Binder variants against the Methanopyrus kandleri fibrillarin-like methyltransferase

The target was the fibrillarin-like rRNA/tRNA 2'-O-methyltransferase from Methanopyrus kandleri.

Target sequence: MVEIEIEPHEEFEGVYWAIFEDGRKKPATENLVPGHQVYGERLVEYDGKEYRVWEPRRSKLAAMIMNGMEYFPFEEGSKVLYLGAAAGTTPSHVSDIIKESGVEYCVEFASRMMQELIPVCEKRPNMIPILGDATKPHGYAPLVEQVDVIYQDIAQPKQAEVVADNAEAFLRPGGYVIVAIKARSIDVTKEPEEVFEDEERKLEERGFEVLEVIDLEPYERDHVGIVAEYHG

Starting minibinder: DKEFFEKLLEVMNEFAAEAIKNLGENLEKLYEKAKKNIEELGKKGDKELAEIFLKILERYYKLRKGFPKEYLEYIKEIAEAEEKQ

Here is the predicted structure of the unmutated complex.
Amino acid sequence: MVEIEIEPHEEFEGVYWAIFEDGRKKPATENLVPGHQVYGERLVEYDGKEYRVWEPRRSKLAAMIMNGMEYFPFEEGSKVLYLGAAAGTTPSHVSDIIKESGVEYCVEFASRMMQELIPVCEKRPNMIPILGDATKPHGYAPLVEQVDVIYQDIAQPKQAEVVADNAEAFLRPGGYVIVAIKARSIDVTKEPEEVFEDEERKLEERGFEVLEVIDLEPYERDHVGIVAEYHG
Amino acid sequence: DKEFFEKLLEVMNEFAAEAIKNLGENLEKLYEKAKKNIEELGKKGDKELAEIFLKILERYYKLRKGFPKEYLEYIKEIAEAEEKQ
């Protein structure tokens, strides 16, 4: 028995706070598949519902929420393109938030990661696994509908270019992108702040309005999350 | 079994690739072909894993079948852009 209380997030639909006995809090989502763990996360029964504690050390999106994220574009029914789904950790929390009326197209390049992702998608009808290269959106275009949100967490140096190419193909005008950026994956010869500013500029040149940039410390070193609105 | 998993992925990838090339053609025939291939693999190997892939294939098919016609034409143009290079 662990005394964890659950409260709805002040603004973010489908996001909750898990409040621990010592007063610390972590985000949480209501489990779309009660009893099922994706990455060994804490399951909490509260007021007749089951919640999954959303670990900020395992999910950059959770880290963004912990660090004061203001623009959260996911809601029940959202259509999402997720670039870099890996084993499905963060995608499964997005799956909880958008619910069965939404859909999440989970693009992953590595077949080894797909072996871990496929069982997660099997349990979660709103997660569609796609073995594909995010740098080549034409390769999976027949499988993806127009989406409301693109989330990108990939190990590529051309972060702004990749997300912009995917937005041109799939993102509705007025939709949003969230890009997790590791400075050292882009240019180790520059200061991280310069790298982040360059990526912001590139996004703005491609029709995005950058809404916020969120430092991910202490959860990730030399990382930011960028939230931007796509105007086409 | 890693080799078996890879065979199932090959069936799924071929369905996706043929679906790109055959927009406006009989998607149901492509689906039934992929479904049969996965079922045959399941009879020879890991039946439970094959059933997972059948669920995922069916989800692909139903979603893809429901795309608006105008959007499908747009998607065909995007899919063909890389092939012409």

All structures were computer models, and the effects on binding were predicted from those models rather than measured.

1. Asn13Met/Ile56Lys/Ile78Trp was predicted to weaken binding greatly relative to the start, which remained the working design. Binder Ile56 had rested on target Ile118 and Pro129, and binder Ile78 on target His138, Ala141 and Ala169, while Asn13 only grazed target Leu131. The mutant could not be placed reliably. A charge in a hydrophobic contact and a bulky indole against small alanines were both plausible causes, but neither was tested alone.

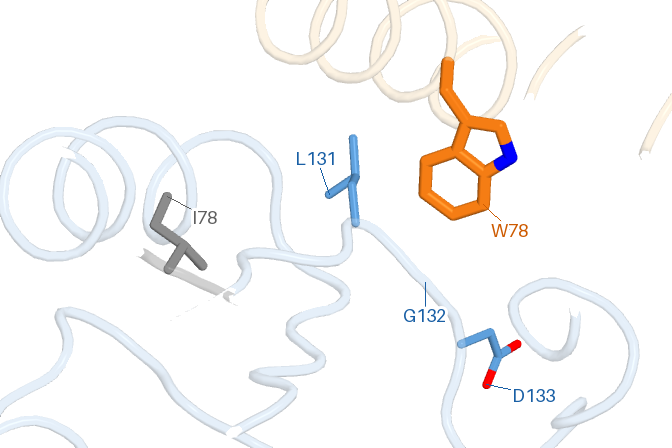
Ile78Trp near target Leu131, Gly132 and Asp133, with the old binder laid onto the new pose, the old side chain gray, the new one orange and target residues blue. Dashes in these pictures mark polar contacts in a single prediction; the discussion ignores those that don't recur across predictions.

2. Tyr60Asp/Ile78Val/Glu82Leu was also predicted to weaken binding sharply, and gave no trustworthy pose. Binder Tyr60 had lain against target Ile128 and Leu143 and hydrogen bonded to the backbone of target Pro129. A short, charged aspartate probably suited that greasy surface poorly. However, the other changes altered both binder residues touching target His138, so the blame could not be assigned to one position.

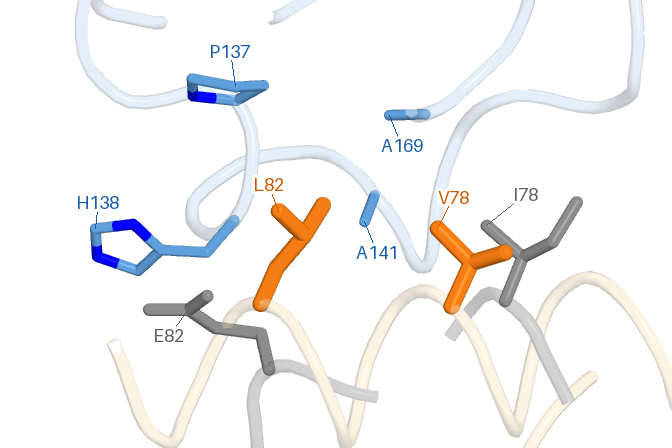
Glu82Leu and Ile78Val near target Pro137, His138, Ala141 and Ala169, with the old binder overlaid on the new pose.

3. Pro68Asn alone was predicted to weaken binding severely. Pro68 sat in the binder loop between helices 3 and 4 without consistently touching the target, and the mutant had no dependable pose, so contacts did not explain the result. Proline restricts the backbone, and it may have held the nearby binder residues Phe67 and Tyr71 in position.

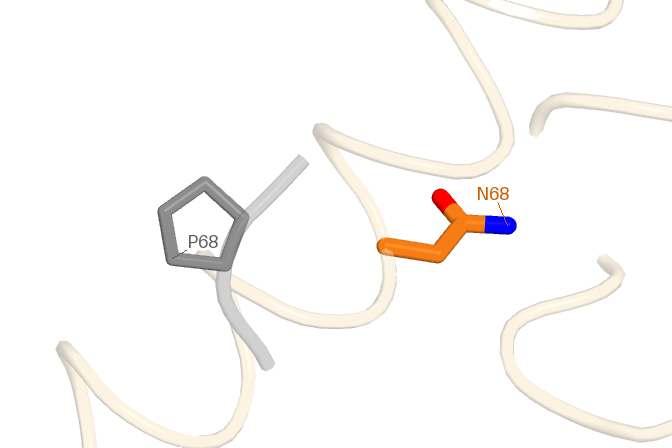
Pro68Asn with the old binder laid onto the new pose and no target residue close enough to draw.

4. Tyr71Arg, in binder helix 4, left predicted binding about the same and was not kept. The tyrosine had lain along target loop residues Val144, Glu145 and Gln146, hydrogen bonding to the backbone of Val144 and Gln146. Arginine bonded to the target backbone at Ala141, Val144 and Ala169 and leaned on Glu145 and Phe170. Meanwhile binder Ile75 lost target Ala141 and Pro142, so gains and losses may have cancelled.

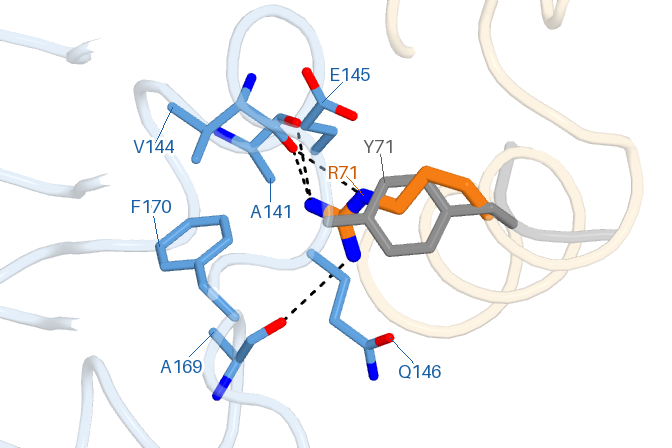
Tyr71Arg among target Ala141, Val144, Glu145, Gln146, Ala169 and Phe170.

5. With Tyr71His, predicted binding was again essentially unchanged. The smaller ring kept the backbone hydrogen bond to target Val144 and the contact with Glu145, but no longer reached Gln146. Tyrosine, arginine and histidine all shared those retained interactions, which suggested that they mattered more than the exact shape of the side chain.

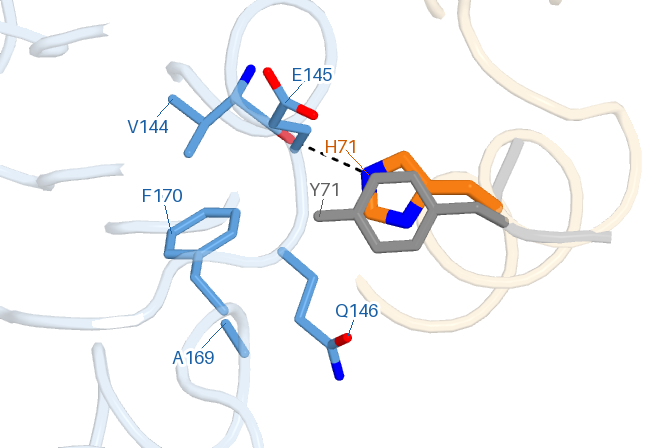
Tyr71His beside target Val144, Glu145 and Gln146.

6. Tyr74Leu was predicted to weaken binding by a large margin. From binder helix 4, the tyrosine had hydrogen bonded to the backbone of target Glu168 and Ala169 and rested against Ala169. Leucine, which has no polar tip, made no lasting contact, and binder Ile78 also came away from target His138 and Ala141. Position 74 therefore seemed to help tether this helix.

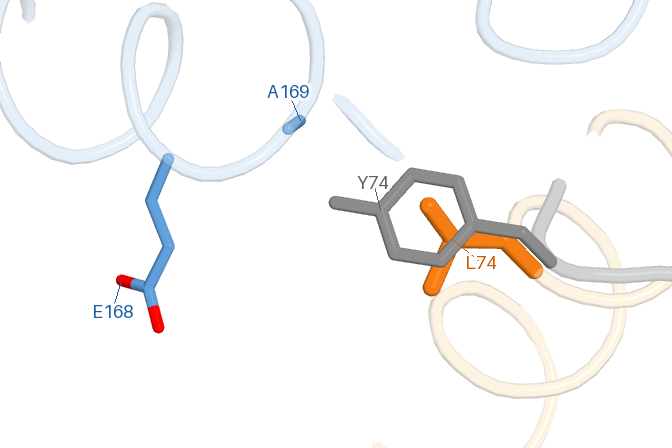
Tyr74Leu opposite target Glu168 and Ala169.

7. Ile20Tyr, in binder helix 1, made little difference to predicted binding, and the start stayed the working design. Both side chains sat against target Pro142, so the larger ring found no additional partner. Elsewhere, binder Leu9 picked up target Ser111 and Met114 while helix 4 gave up some packing, apparently an even trade.

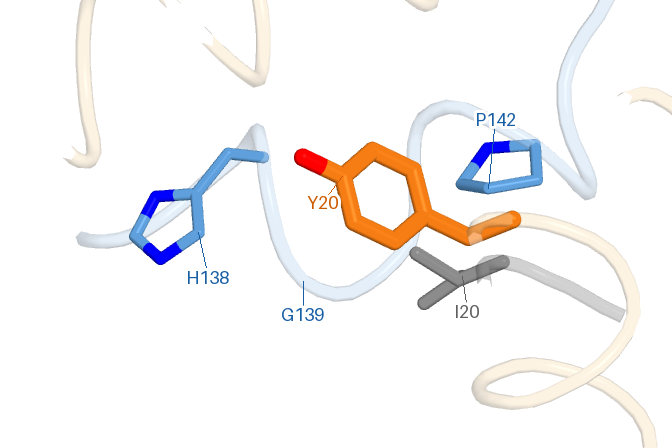
Ile20Tyr near target His138, Gly139 and Pro142.

8. Tyr74Lys was predicted to strengthen binding slightly, and this mutant became the working design. Lysine kept the hydrogen bond to the backbone of target Ala169, though not the ring's other contacts, and binder Tyr71 gained a bond to the backbone of target Glu145. Set beside the leucine result, this suggested that position 74 needed a long hydrogen bond donor more than a ring. A positive charge near target Glu168 may also have helped.

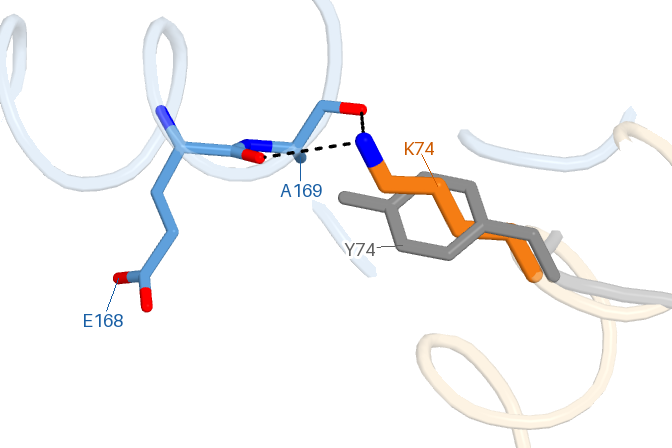
Tyr74Lys opposite target Glu168 and Ala169.

9. Lys2Tyr/Lys55Tyr/Glu82Thr was predicted to weaken binding greatly compared with the new working design. Lys55, in binder helix 3, had formed a salt bridge with target Glu122, which tyrosine only brushed. Binder Arg59 also exchanged its backbone bonds to target Cys121 and Glu122 for one to Pro125. The new Tyr2 settled on target Ser111 and Gln115, and Thr82 touched target His138 without the former hydrogen bond. Disruption around Glu122 was a likely cause, although it was not isolated.

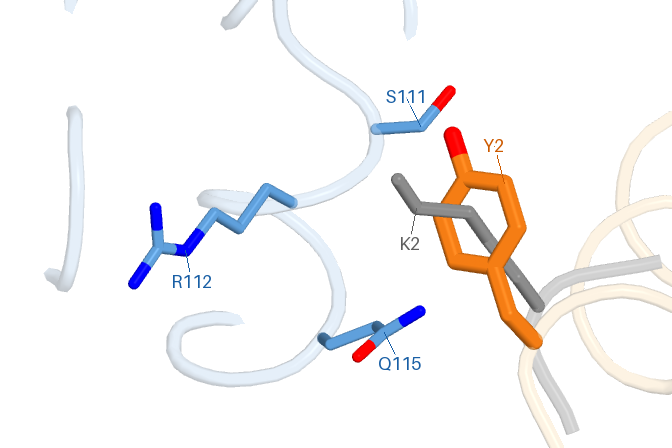
Lys2Tyr beside target Ser111, Arg112 and Gln115.

10. Ala16Tyr/Tyr60Leu/Glu82Asn was predicted to weaken binding and was dropped. Binder Tyr16 touched target Leu143 as alanine had, and Leu60 kept that same partner while adding target Ile128. Asn82 stayed against target His138 but lacked glutamate's hydrogen bond, and binder Phe5 lost target Ile118. With most local packing preserved, the contacts pointed to no single culprit.

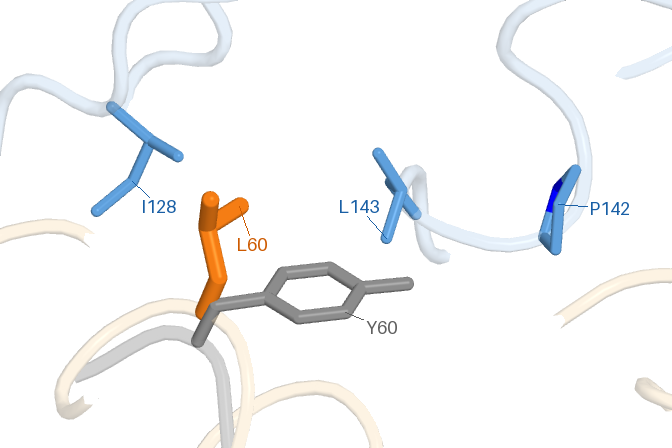
Tyr60Leu near target Ile128, Pro142 and Leu143.

11. Predicted binding held steady with Ile78Leu, which was not adopted. Leucine stayed on target His138 but let go of Ala169, while binder Ile75 gained target Phe170 and binder Tyr71 lost some of its bonds to the target backbone. This part of helix 4 appeared to tolerate a differently branched hydrophobic residue of the same size.

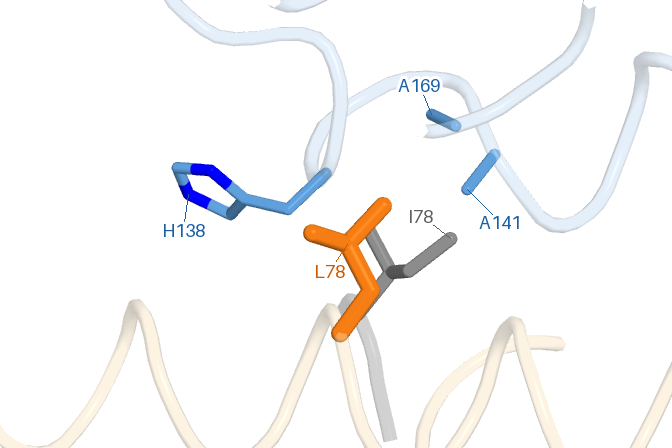
Ile78Leu against target His138, Ala141 and Ala169.

12. On its own, Glu82Leu was predicted to weaken binding. Near the end of binder helix 4, the glutamate had both touched and hydrogen bonded to target His138. Leucine lay against target Asp165 instead, a poor chemical match, and binder Tyr71 lost its bond to the backbone of target Val144. New contacts along binder helix 1 apparently did not compensate.

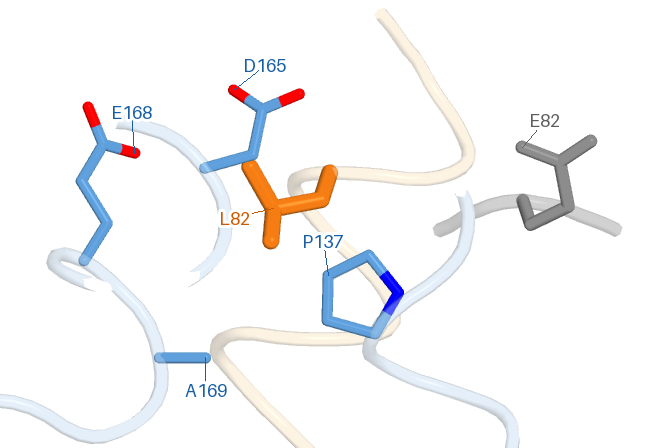
Glu82Leu near target Pro137, Asp165, Glu168 and Ala169, with the old binder superposed on the new pose.

13. Arg59Lys, in binder helix 3, was expected to weaken binding despite preserving the charge. Arginine had hydrogen bonded to the backbone of target Cys121 and Glu122 and lain against Glu122, Pro125 and Ile128. Lysine bonded to the target backbone at Cys121, Arg124 and Met127 but left Glu122 entirely, and binder Leu63 moved from target Ile128 to Tyr105. Arginine's broad guanidinium group probably fitted the end of this target helix better than a single amine.

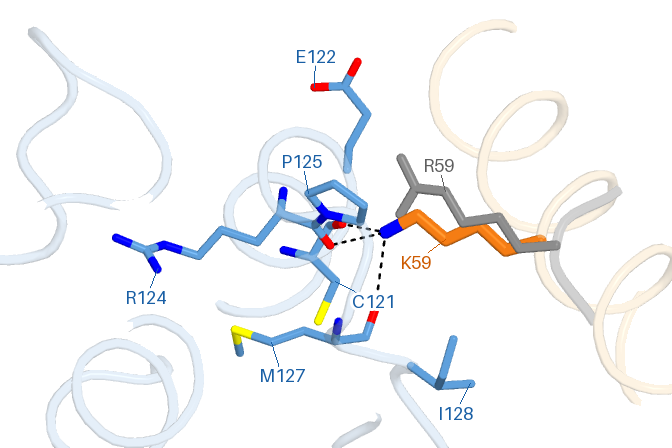
Arg59Lys among target Cys121, Glu122, Arg124, Pro125, Met127 and Ile128.

14. Glu82Tyr was predicted to leave binding about where it was, so glutamate stayed. Tyrosine gave up the hydrogen bond to target His138 but remained against it, and binder Ile75 gained target Phe170. That bond thus looked dispensable when an aromatic ring maintained the contact, which leucine had failed to do.

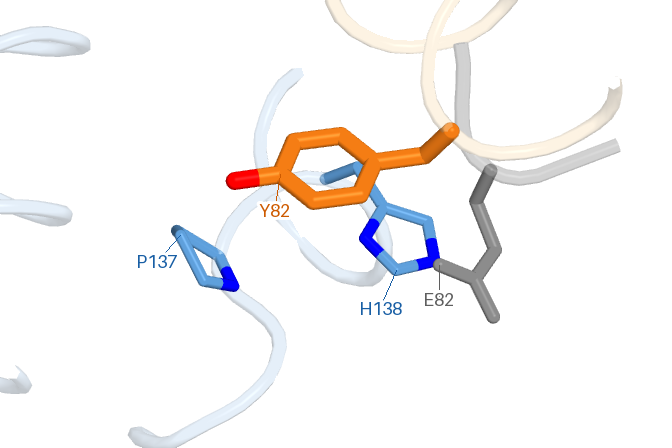
Glu82Tyr beside target Pro137 and His138.

15. Ala16Phe, in binder helix 1, had no appreciable effect on predicted binding and was not retained. Phenylalanine met the same target residue as alanine, Leu143. Binder Leu23 gained target Pro142, while binder Tyr71 lost its bond to the backbone of target Glu145. There seemed to be room for a ring at position 16, but little reward for it.

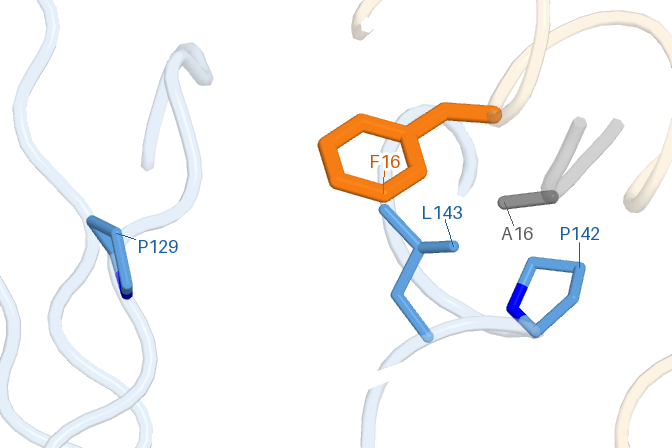
Ala16Phe near target Pro129, Pro142 and Leu143.

16. Glu6Asp/Ala19Leu/Tyr71Arg was predicted to strengthen binding greatly and became the working design, with Lys74 carried along. Leu19 reached target Pro142 where alanine had made no stable contact, and its helix 1 neighbours Phe15 and Ile20 gained target Leu143 and Gly139, respectively. Arg71 bonded to the backbone of target Val144 and Ala169 and lay against Glu145 and Phe170, while the shorter Asp6 lost the hydrogen bond to target Ser111. Since Tyr71Arg had been neutral earlier, the added hydrophobic packing was the most plausible explanation. That earlier mutant lacked Lys74, however, and the changes may have acted together.

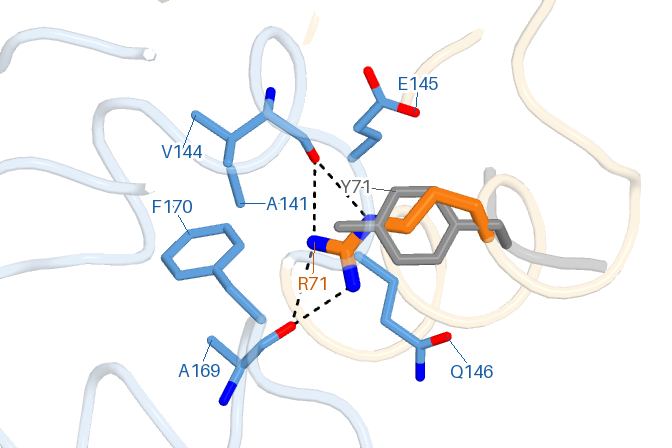
Tyr71Arg with target Ala141, Val144, Glu145, Gln146, Ala169 and Phe170 around it.

17. Asn13Val/Arg71Val/Ile78Arg was predicted to weaken binding, so the working design stood. Binder Val71 still touched target Glu145, but its side chain could not hydrogen bond to the target backbone. Arg78 took up a similar role, bonding to the backbone of target Ala141 and Ala169, at the cost of the contact with His138. Val13 gained packing against target Leu131. Losing the donor at position 71 may have outweighed these gains, though binder Ile56 also slipped off target Ile118.

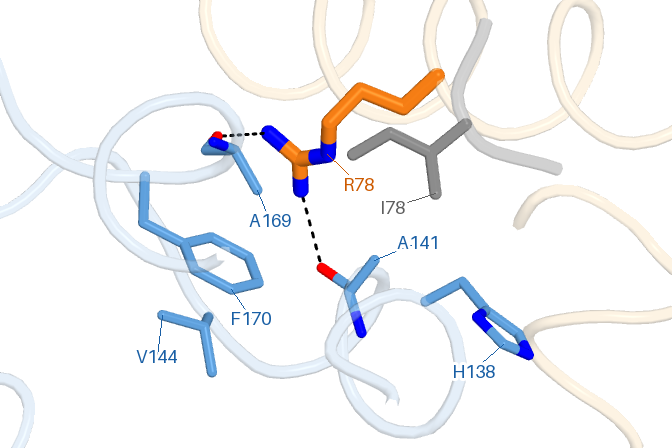
Ile78Arg among target His138, Ala141, Val144, Ala169 and Phe170.

18. Tyr60Ile, in binder helix 3, was predicted to strengthen binding and was kept. Tyrosine had touched target Ile128, Pro129 and Leu143 and bonded to the Pro129 backbone. Isoleucine touched only Ile128, which binder Arg59 no longer did, so the contacts did not account for the improvement. A compact hydrophobic residue may have fitted more easily, although the similar leucine had appeared in a mutant that fared worse, where other changes obscured its effect.

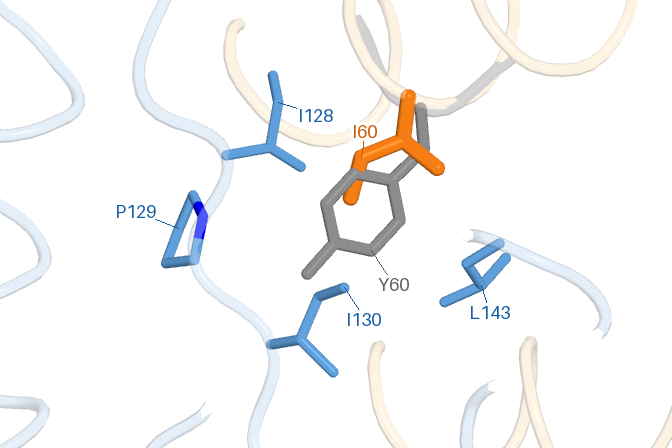
Tyr60Ile beside target Ile128, Pro129, Ile130 and Leu143.

The best design overall was mutant 18, which carried Glu6Asp/Ala19Leu/Tyr60Ile/Tyr71Arg/Tyr74Lys and was predicted to bind far more strongly than the start.

Final sequence: DKEFFDKLLEVMNEFAAELIKNLGENLEKLYEKAKKNIEELGKKGDKELAEIFLKILERIYKLRKGFPKERLEKIKEIAEAEEKQ

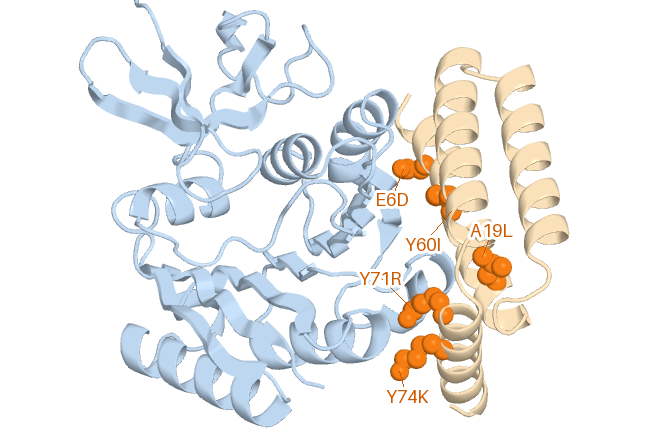
The whole final complex, with the target pale blue, the binder pale orange and the side chains that differ from the start as orange spheres.

Taken together, the predictions favored hydrophobic coverage of two target patches. Binder Phe5, Leu9, Phe53, Ile56, Ile60 and Leu63 covered the surface formed by target Met114, Ile118, Ile128, Pro129 and Leu131. Binder Phe15, Ala16, Leu19, Ile20, Phe67 and Ile75 surrounded target Pro142 and Leu143. Isoleucine was preferred to tyrosine at binder position 60, and leucine at 19 was part of the largest gain, whereas aromatic rings at 16 or 20 added nothing.

Around that core, the models favored long polar side chains, many of them reaching the target backbone. Binder Arg59 bonded to target Cys121 and Glu122, beside the salt bridge from binder Lys55. Position 71 suited a donor to target Val144, whether arginine, tyrosine or histidine, and position 74 suited lysine or tyrosine reaching target Glu168 or Ala169. Next to target His138, the binder accepted isoleucine or leucine at 78 and glutamate or tyrosine at 82.

The single changes argued against leucine at binder position 74 or 82, lysine at 59, and asparagine in place of the loop's Pro68. Less certainly, because the evidence came from combined changes, the predictions also disfavored placing a charge at 56 or 60, removing the Lys55 salt bridge, or leaving position 71 without a hydrogen bond donor.